Biochemist: The target is a bacterial plasmid stabilization protein: MYKVFPHKKAVKYYESLDDKTARRINKAIDAISRNPLEGLHIKRLRGTHGGKYRYAVGDLRIVYRVNSEEKTVLIEAIGPRGDIYK

The starting nanobody, numbered sequentially along its chain, is: QVQLVESGGGVVQPGRSLRLSCAASGSNFRLNIMGWYRQAPGKQRELVASIIIGSGSTNYADSVKGRFTISRDNSKNTMYLQMNSLKPEDTAVYYCYAEAEVFKDERHSVLFHYWGQGTQVTVSS

Predicted complex (target, then binder):
Amino acid sequence: MYKVFPHKKAVKYYESLDDKTARRINKAIDAISRNPLEGLHIKRLRGTHGGKYRYAVGDLRIVYRVNSEEKTVLIEAIGPRGDIYK
Amino acid sequence: QVQLVESGGGVVQPGRSLRLSCAASGSNFRLNIMGWYRQAPGKQRELVASIIIGSGSTNYADSVKGRFTISRDNSKNTMYLQMNSLKPEDTAVYYCYAEAEVFKDERHSVLFHYWGQGTQVTVSS
Repeated sequence: MYKVFPHKKAVKYYESLDDKTARRINKAIDAISRNPLEGLHIKRLRGTHGGKYRYAVGDLRIVYRVNSEEKTVLIEAIGPRGDIYK
Repeated sequence: QVQLVESGGGVVQPGRSLRLSCAASGSNFRLNIMGWYRQAPGKQRELVASIIIGSGSTNYADSVKGRFTISRDNSKNTMYLQMNSLKPEDTAVYYCYAEAEVFKDERHSVLFHYWGQGTQVTVSS
């Protein structure tokens, strides 16, 4: 399993969620920790966001980086699809 | 949310001792594990010692067994690393590490991991 390190803004966003959405984010974080590189909800980002991945949760996105050698994930942000890449 | 702050690093001669401290602070969290990693120039970060908060069970890298002791102050969210018989090979930046449950509320939490900023330990002859 990968260790998951959050940026503080991702934690703040998580803390603001309603119960239903928080449960979906919990499951998403668990899924990322088990396999951050591939899955139905996972895309590798390109362009100005190269080297990053995103996990889709309905209209929300979890944006993260992976260090496969150290087996670590850095959660850079959680937020709405339209806002999170900016 | 959790913040980790290390202290106690410095420059010492081989054979001497240092004690590192790490204070955990923040809101809406419960610590599961605390520990120390280190990273020497040109090397990957490696586990040095860890402690499971609930059981008090400890784990050490083979290279430090018998020389280093991890401990925790039960009255504080503070962890220590006593480093005895230091060697030049122990020279590294030492990072506090934690695994914590971070709560949205009493029924909803996520497992996150945290680093401190690091404290330099230099053992020079």

Structural biologist: All structures and effects on binding here are computed, not measured.

Biochemist: What does V110I/H113D do in the nanobody's CDR3?

Structural biologist: V110 rests against target Y14 and I29, while H113 lies along target K3, V4 and F5, hydrogen bonding to V4's backbone. The pair is predicted to destabilize the complex greatly. No reliable pose emerges, and either substitution could be responsible.

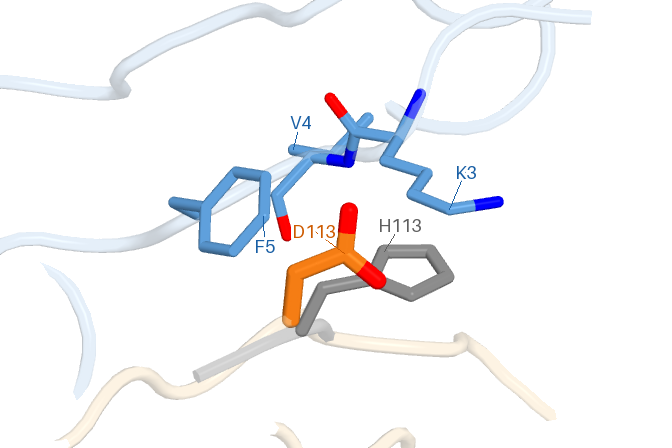
H113D overlaid on the reference pose near target K3, V4 and F5, with the old side chain gray, the new orange and the target blue. Only one of the repeated predictions is pictured each time, with dashes for its possible hydrogen bonds; a bond that most other predictions lack is treated as absent in the text.

Biochemist: And D105N/H113D?

Structural biologist: D105, also in CDR3, sits near the like charge of target D19, and H113 follows the target's strand. Strong destabilization is predicted, with no dependable placement. The shared H113D becomes a suspect.

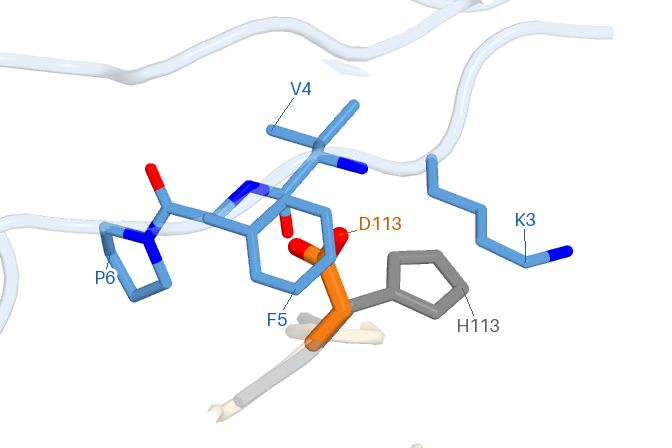
H113D overlaid on the reference pose beside target K3 through P6.

Biochemist: How about H108I/H113D?

Structural biologist: Besides H113's strand contacts, this involves CDR3's H108, which touches target D19 and R23 and hydrogen bonds to the latter. The modelled complex is much less stable. Its pose is uncertain, so H108I's own effect stays hidden.

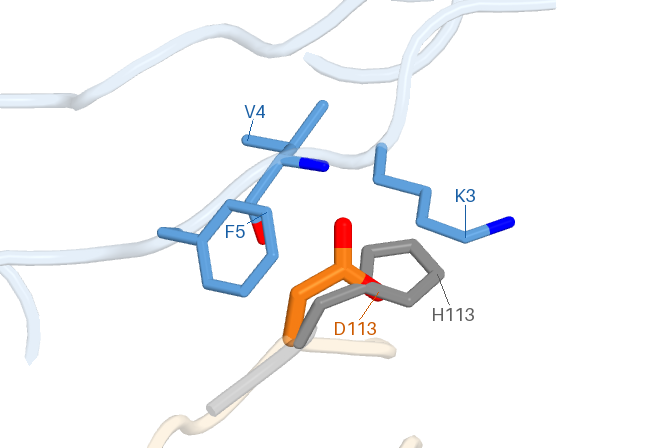
H113D overlaid on the reference pose with target K3, V4 and F5.

Biochemist: What about Y97F/V110I?

Structural biologist: Y97, at CDR3's base, touches target K3, and V110 meets target Y14 and I29. Together the substitutions are predicted to stabilize the complex, making this the reference. Both keep those neighbors, with F97 adding target F5 and I110 adding target N26. Fuller nonpolar packing may explain it, though I can't divide the credit.

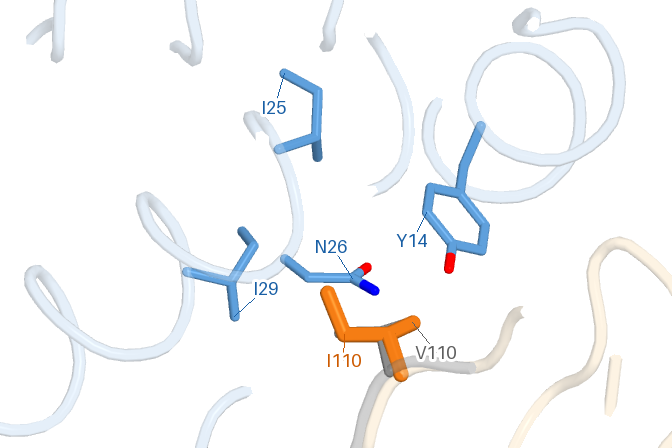
V110I among target Y14, I25, N26 and I29.

Biochemist: And H113D alone?

Structural biologist: H113 still lines target K3 through F5. Replacing it is predicted to destabilize the complex severely. D113 retains K3, F5 and the backbone pairing with V4, but loses the packing against V4 and the other hydrogen bond to its backbone. Binder Q44 and F97 also release target E69 and K3, respectively, while H108 gains contact with target R23. Aspartate probably cannot replace the ring's shape and hydrogen bonding, even beside a lysine.

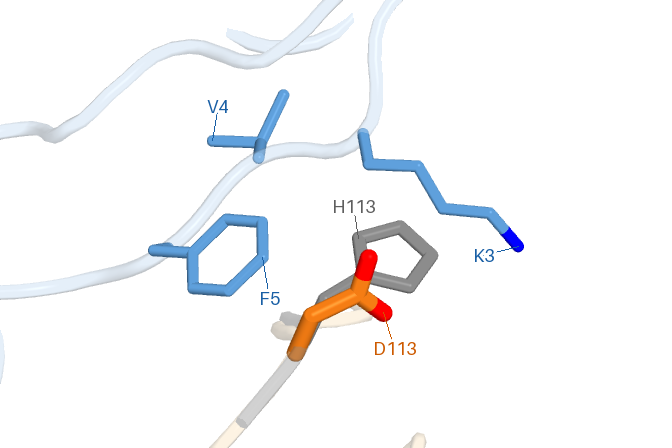
H113D beside target K3, V4 and F5.

Biochemist: What does D105N do by itself?

Structural biologist: D105 faces the negative charge of target D19. Predicted stability is essentially unchanged, so the reference stays. N105 hydrogen bonds to D19, binder H108 gains contact with target R23, and binder Q44 stops packing against target E69. Removing the repulsion apparently isn't enough here.

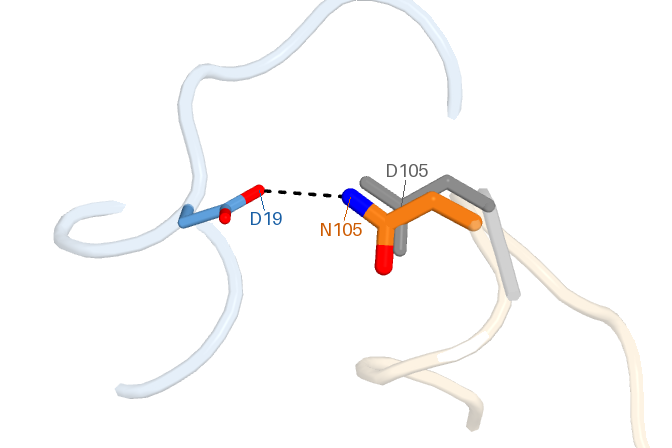
D105N with target D19.

Biochemist: And H108I/H113D on this reference?

Structural biologist: H108 now touches just target D19, and H113 remains on the strand. The prediction is a far less stable complex, without a trustworthy pose. H113D alone could account for that.

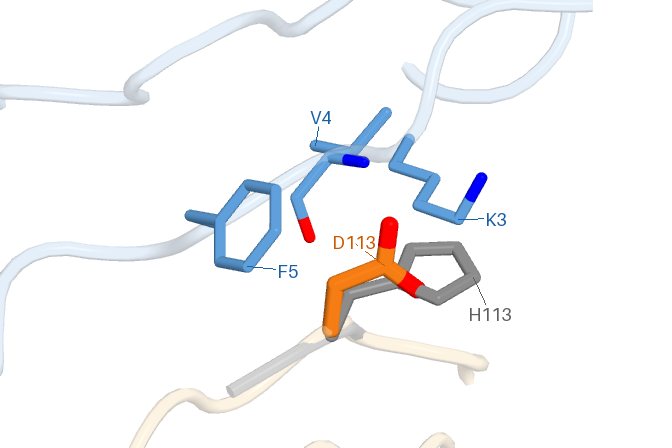
H113D overlaid on the reference pose along target K3, V4 and F5.

Biochemist: What happens with F112I?

Structural biologist: F112, in CDR3, nestles against target V4, P6 and V11. Isoleucine is predicted to destabilize the complex sharply. No pose is convincing, but I infer that a smaller, branched side chain cannot fill this hydrophobic patch as the ring does.

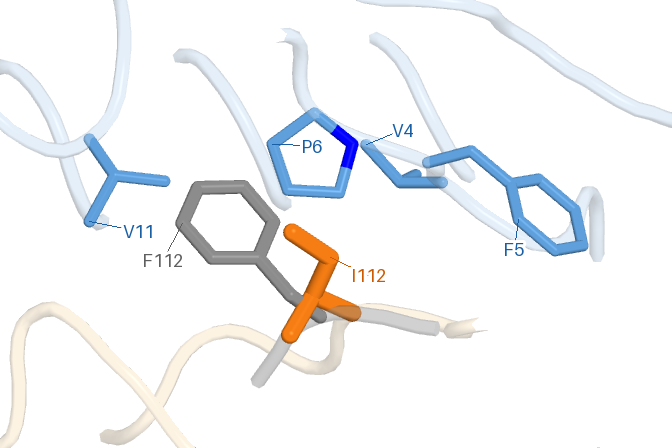
F112I overlaid on the reference pose among target V4, F5, P6 and V11.

Biochemist: And F97G/I110E?

Structural biologist: F97 covers target K3 and F5, and I110 contacts target Y14, N26 and I29. A large loss of stability is predicted, leaving the placement unresolved. Glycine removes a side chain and glutamate brings charge to a largely nonpolar surface, so either could hurt.

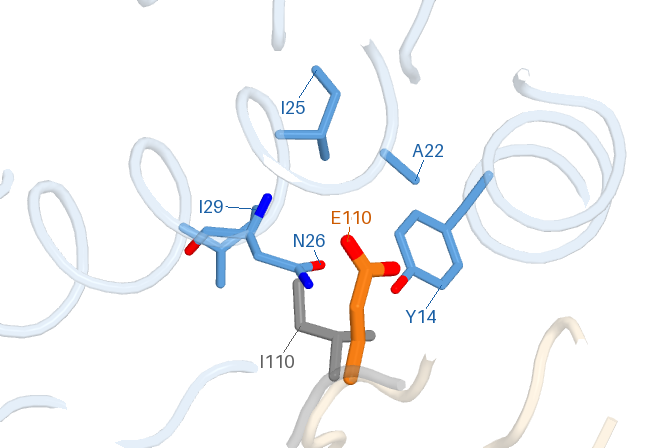
I110E overlaid on the reference pose near target Y14, A22, I25, N26 and I29.

Biochemist: What about F97Y/K104P?

Structural biologist: F97 touches target K3 and F5. CDR3's K104 lies against target Y14, E15, L17, D18 and A22, hydrogen bonding to L17's backbone and forming a salt bridge with D19. This variant is predicted to destabilize the complex heavily. The nanobody shifts, P104 meets target N26, Y97 has no persistent contact, and binder Q44 leaves target E69. Proline is the likelier cause, since it removes lysine's reach and charge and constrains the loop, but it isn't isolated.

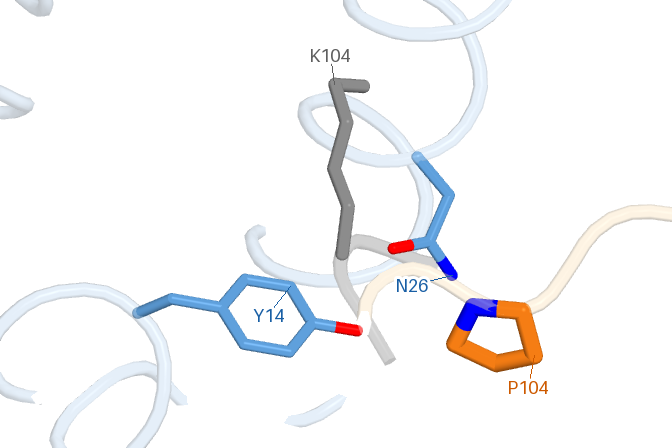
K104P with target Y14 and N26, the old binder overlaid on the new pose.

Biochemist: What does E101L do?

Structural biologist: E101 is in CDR3 but has no lasting contact with the target. Leucine is predicted to stabilize the complex and joins the reference. It makes no persistent contact either, so the contacts don't explain the gain.

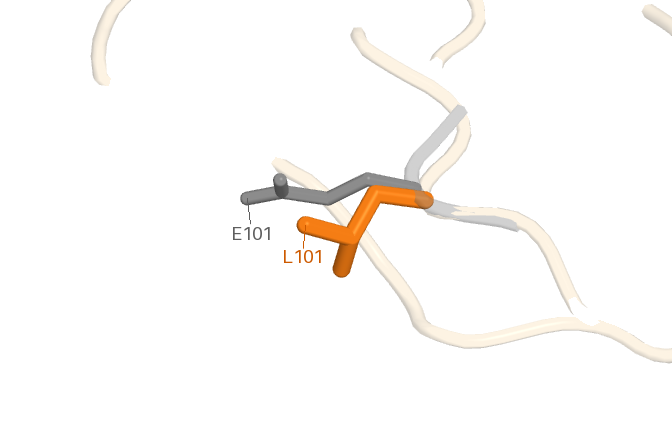
E101L, with no target residue close enough to draw.

Biochemist: And S109W/H113Q?

Structural biologist: In this reference, CDR3's S109 hydrogen bonds through its backbone to target Y14, while H113 touches target K3 and F5 and bonds to V4's backbone. Modelled stability falls steeply, and no clear pose remains. Tryptophan may crowd the loop, or glutamine may be a poor substitute for the ring.

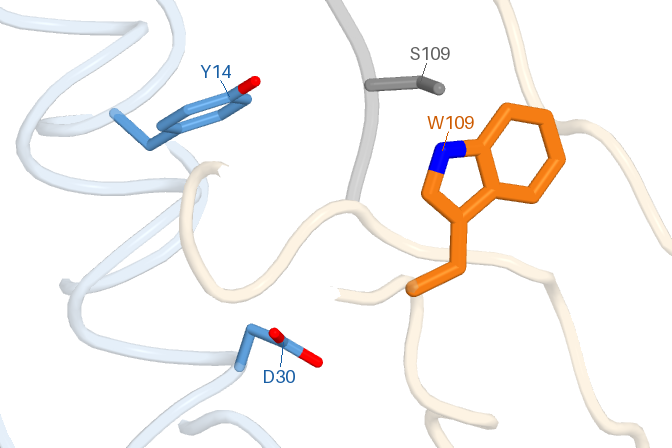
S109W overlaid on the reference pose near target Y14 and D30.

Biochemist: What about H113D with L101 present?

Structural biologist: H113 holds those same strand contacts. Aspartate is again predicted to destabilize the complex greatly, this time without a credible pose. L101 apparently doesn't compensate for losing the histidine.

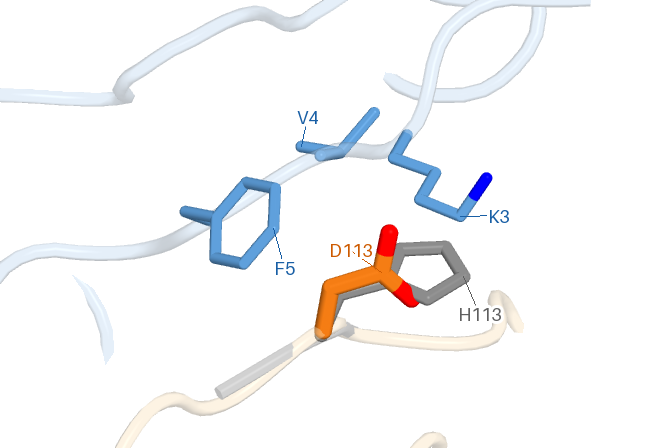
H113D overlaid on the reference pose next to target K3, V4 and F5.

Biochemist: And F97Y alone?

Structural biologist: F97 leans on target K3 and F5. Restoring tyrosine leaves predicted stability about level, and the reference keeps phenylalanine. Y97 touches only K3, so either ring seems acceptable. That points toward V110I for the earlier gain and K104P for the earlier loss, although the background now differs.

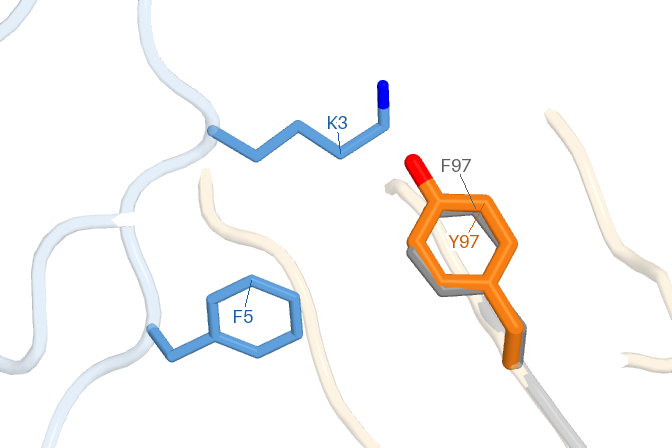
F97Y beside target K3 and F5.

Biochemist: How does F112Y fare?

Structural biologist: F112 sits against target V4, P6 and V11. Adding the hydroxyl is predicted to destabilize the complex markedly. With no reliable pose, I can only infer that this nonpolar site lacks room or a partner for it. Being aromatic seems insufficient.

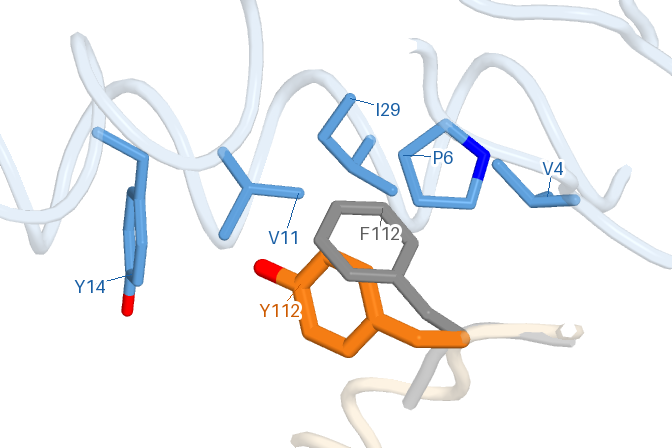
F112Y overlaid on the reference pose among target V4, P6, V11, Y14 and I29.

Biochemist: And N28Y/K104T?

Structural biologist: N28, in CDR1, grazes target E15, while K104 spans the target surface around Y14 and bridges to D19. The computed complex is far less stable and has no settled pose. Threonine lacks lysine's length and charge, a plausible cause, though N28Y may contribute.

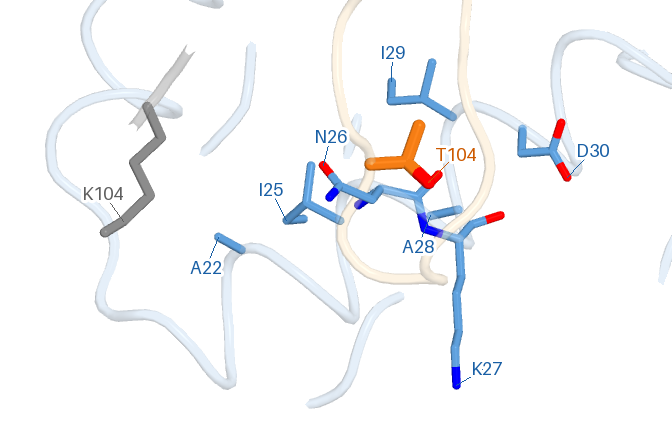
K104T overlaid on the reference pose near target A22 and I25 through D30.

Biochemist: What about D105N/H108I?

Structural biologist: D105 is still near target D19, and H108 now contacts target D19, A22 and R23. This combination is predicted to stabilize the complex and becomes the reference. N105 hydrogen bonds to D19, and I108 keeps histidine's neighbors. Binder S109's backbone bond moves from target Y14 to N26, F112 gains target I29, and K104 loses target D18. Isoleucine may suit that helical surface better. D105N alone made little difference on an earlier reference, so the gain could come from H108I or from the pairing.

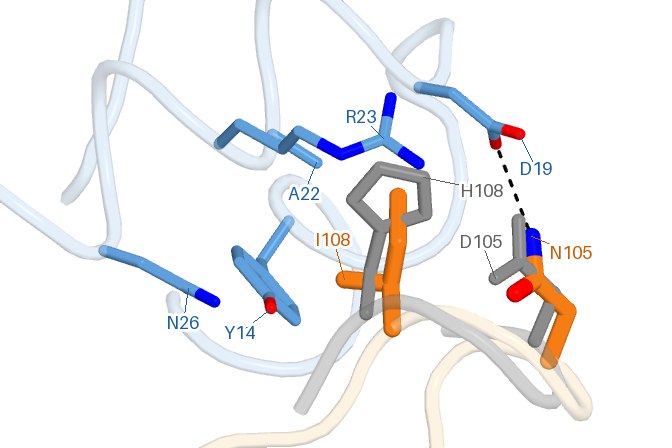
D105N/H108I with target Y14, D19, A22, R23 and N26.

Biochemist: And F97E/F112V?

Structural biologist: F97 contacts target K3 and F5, and F112 now meets target V4, P6 and I29. Pronounced destabilization is predicted. E97 forms a salt bridge with K3 and still touches F5, but V112 reaches only P6. Lost hydrophobic packing probably outweighs the new charge pair, consistent with F112I, though the substitutions aren't separated.

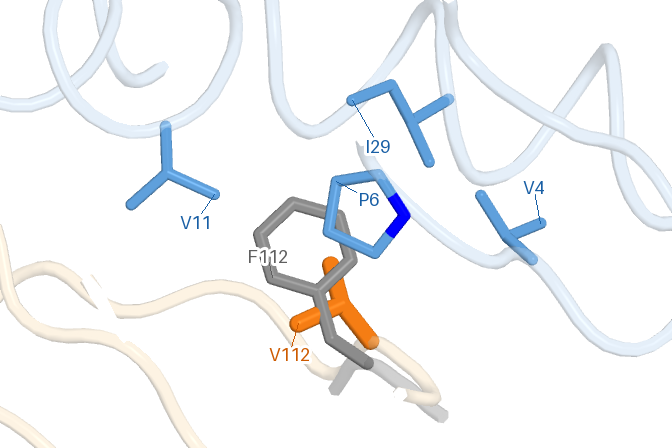
F112V among target V4, P6, V11 and I29.

Biochemist: Which design comes out best overall?

Structural biologist: The one carrying Y97F/E101L/D105N/H108I/V110I, predicted with a confident interface to form a far more stable complex than the start: QVQLVESGGGVVQPGRSLRLSCAASGSNFRLNIMGWYRQAPGKQRELVASIIIGSGSTNYADSVKGRFTISRDNSKNTMYLQMNSLKPEDTAVYYCFAEALVFKNERISILFHYWGQGTQVTVSS

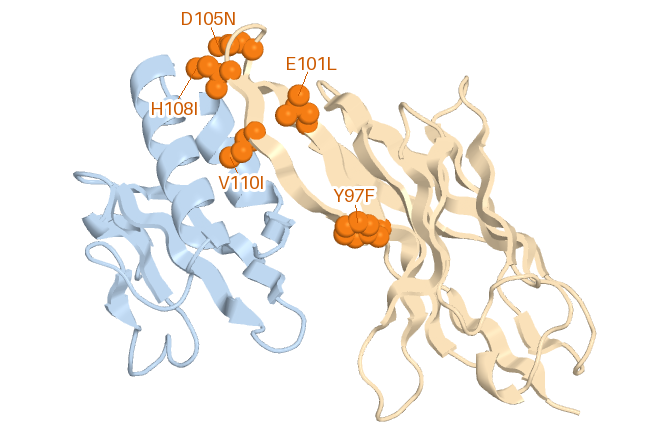
The final complex, target pale blue and binder pale orange, with side chains that differ from the start as orange spheres.

Biochemist: So what does this target want from a binder?

Structural biologist: The predictions favor a CDR3 that pairs with the target's strand and covers the adjoining helices. On the binder, they favor histidine at 113 along target K3 through F5, and phenylalanine at 112 against target V4, P6 and I29. Isoleucine suits 110, beside target Y14, N26 and I29, and either phenylalanine or tyrosine serves at 97. Around target D19, they favor lysine's length and charge at 104, with N105 and I108 together. Leucine at 101 helps for reasons the contacts don't reveal.

The clearest things to avoid are aspartate at 113 and isoleucine or tyrosine at 112. Shortening K104, putting charge at 110, adding bulk at 109 or removing the ring at 97 also looks risky, though that evidence comes only from paired substitutions.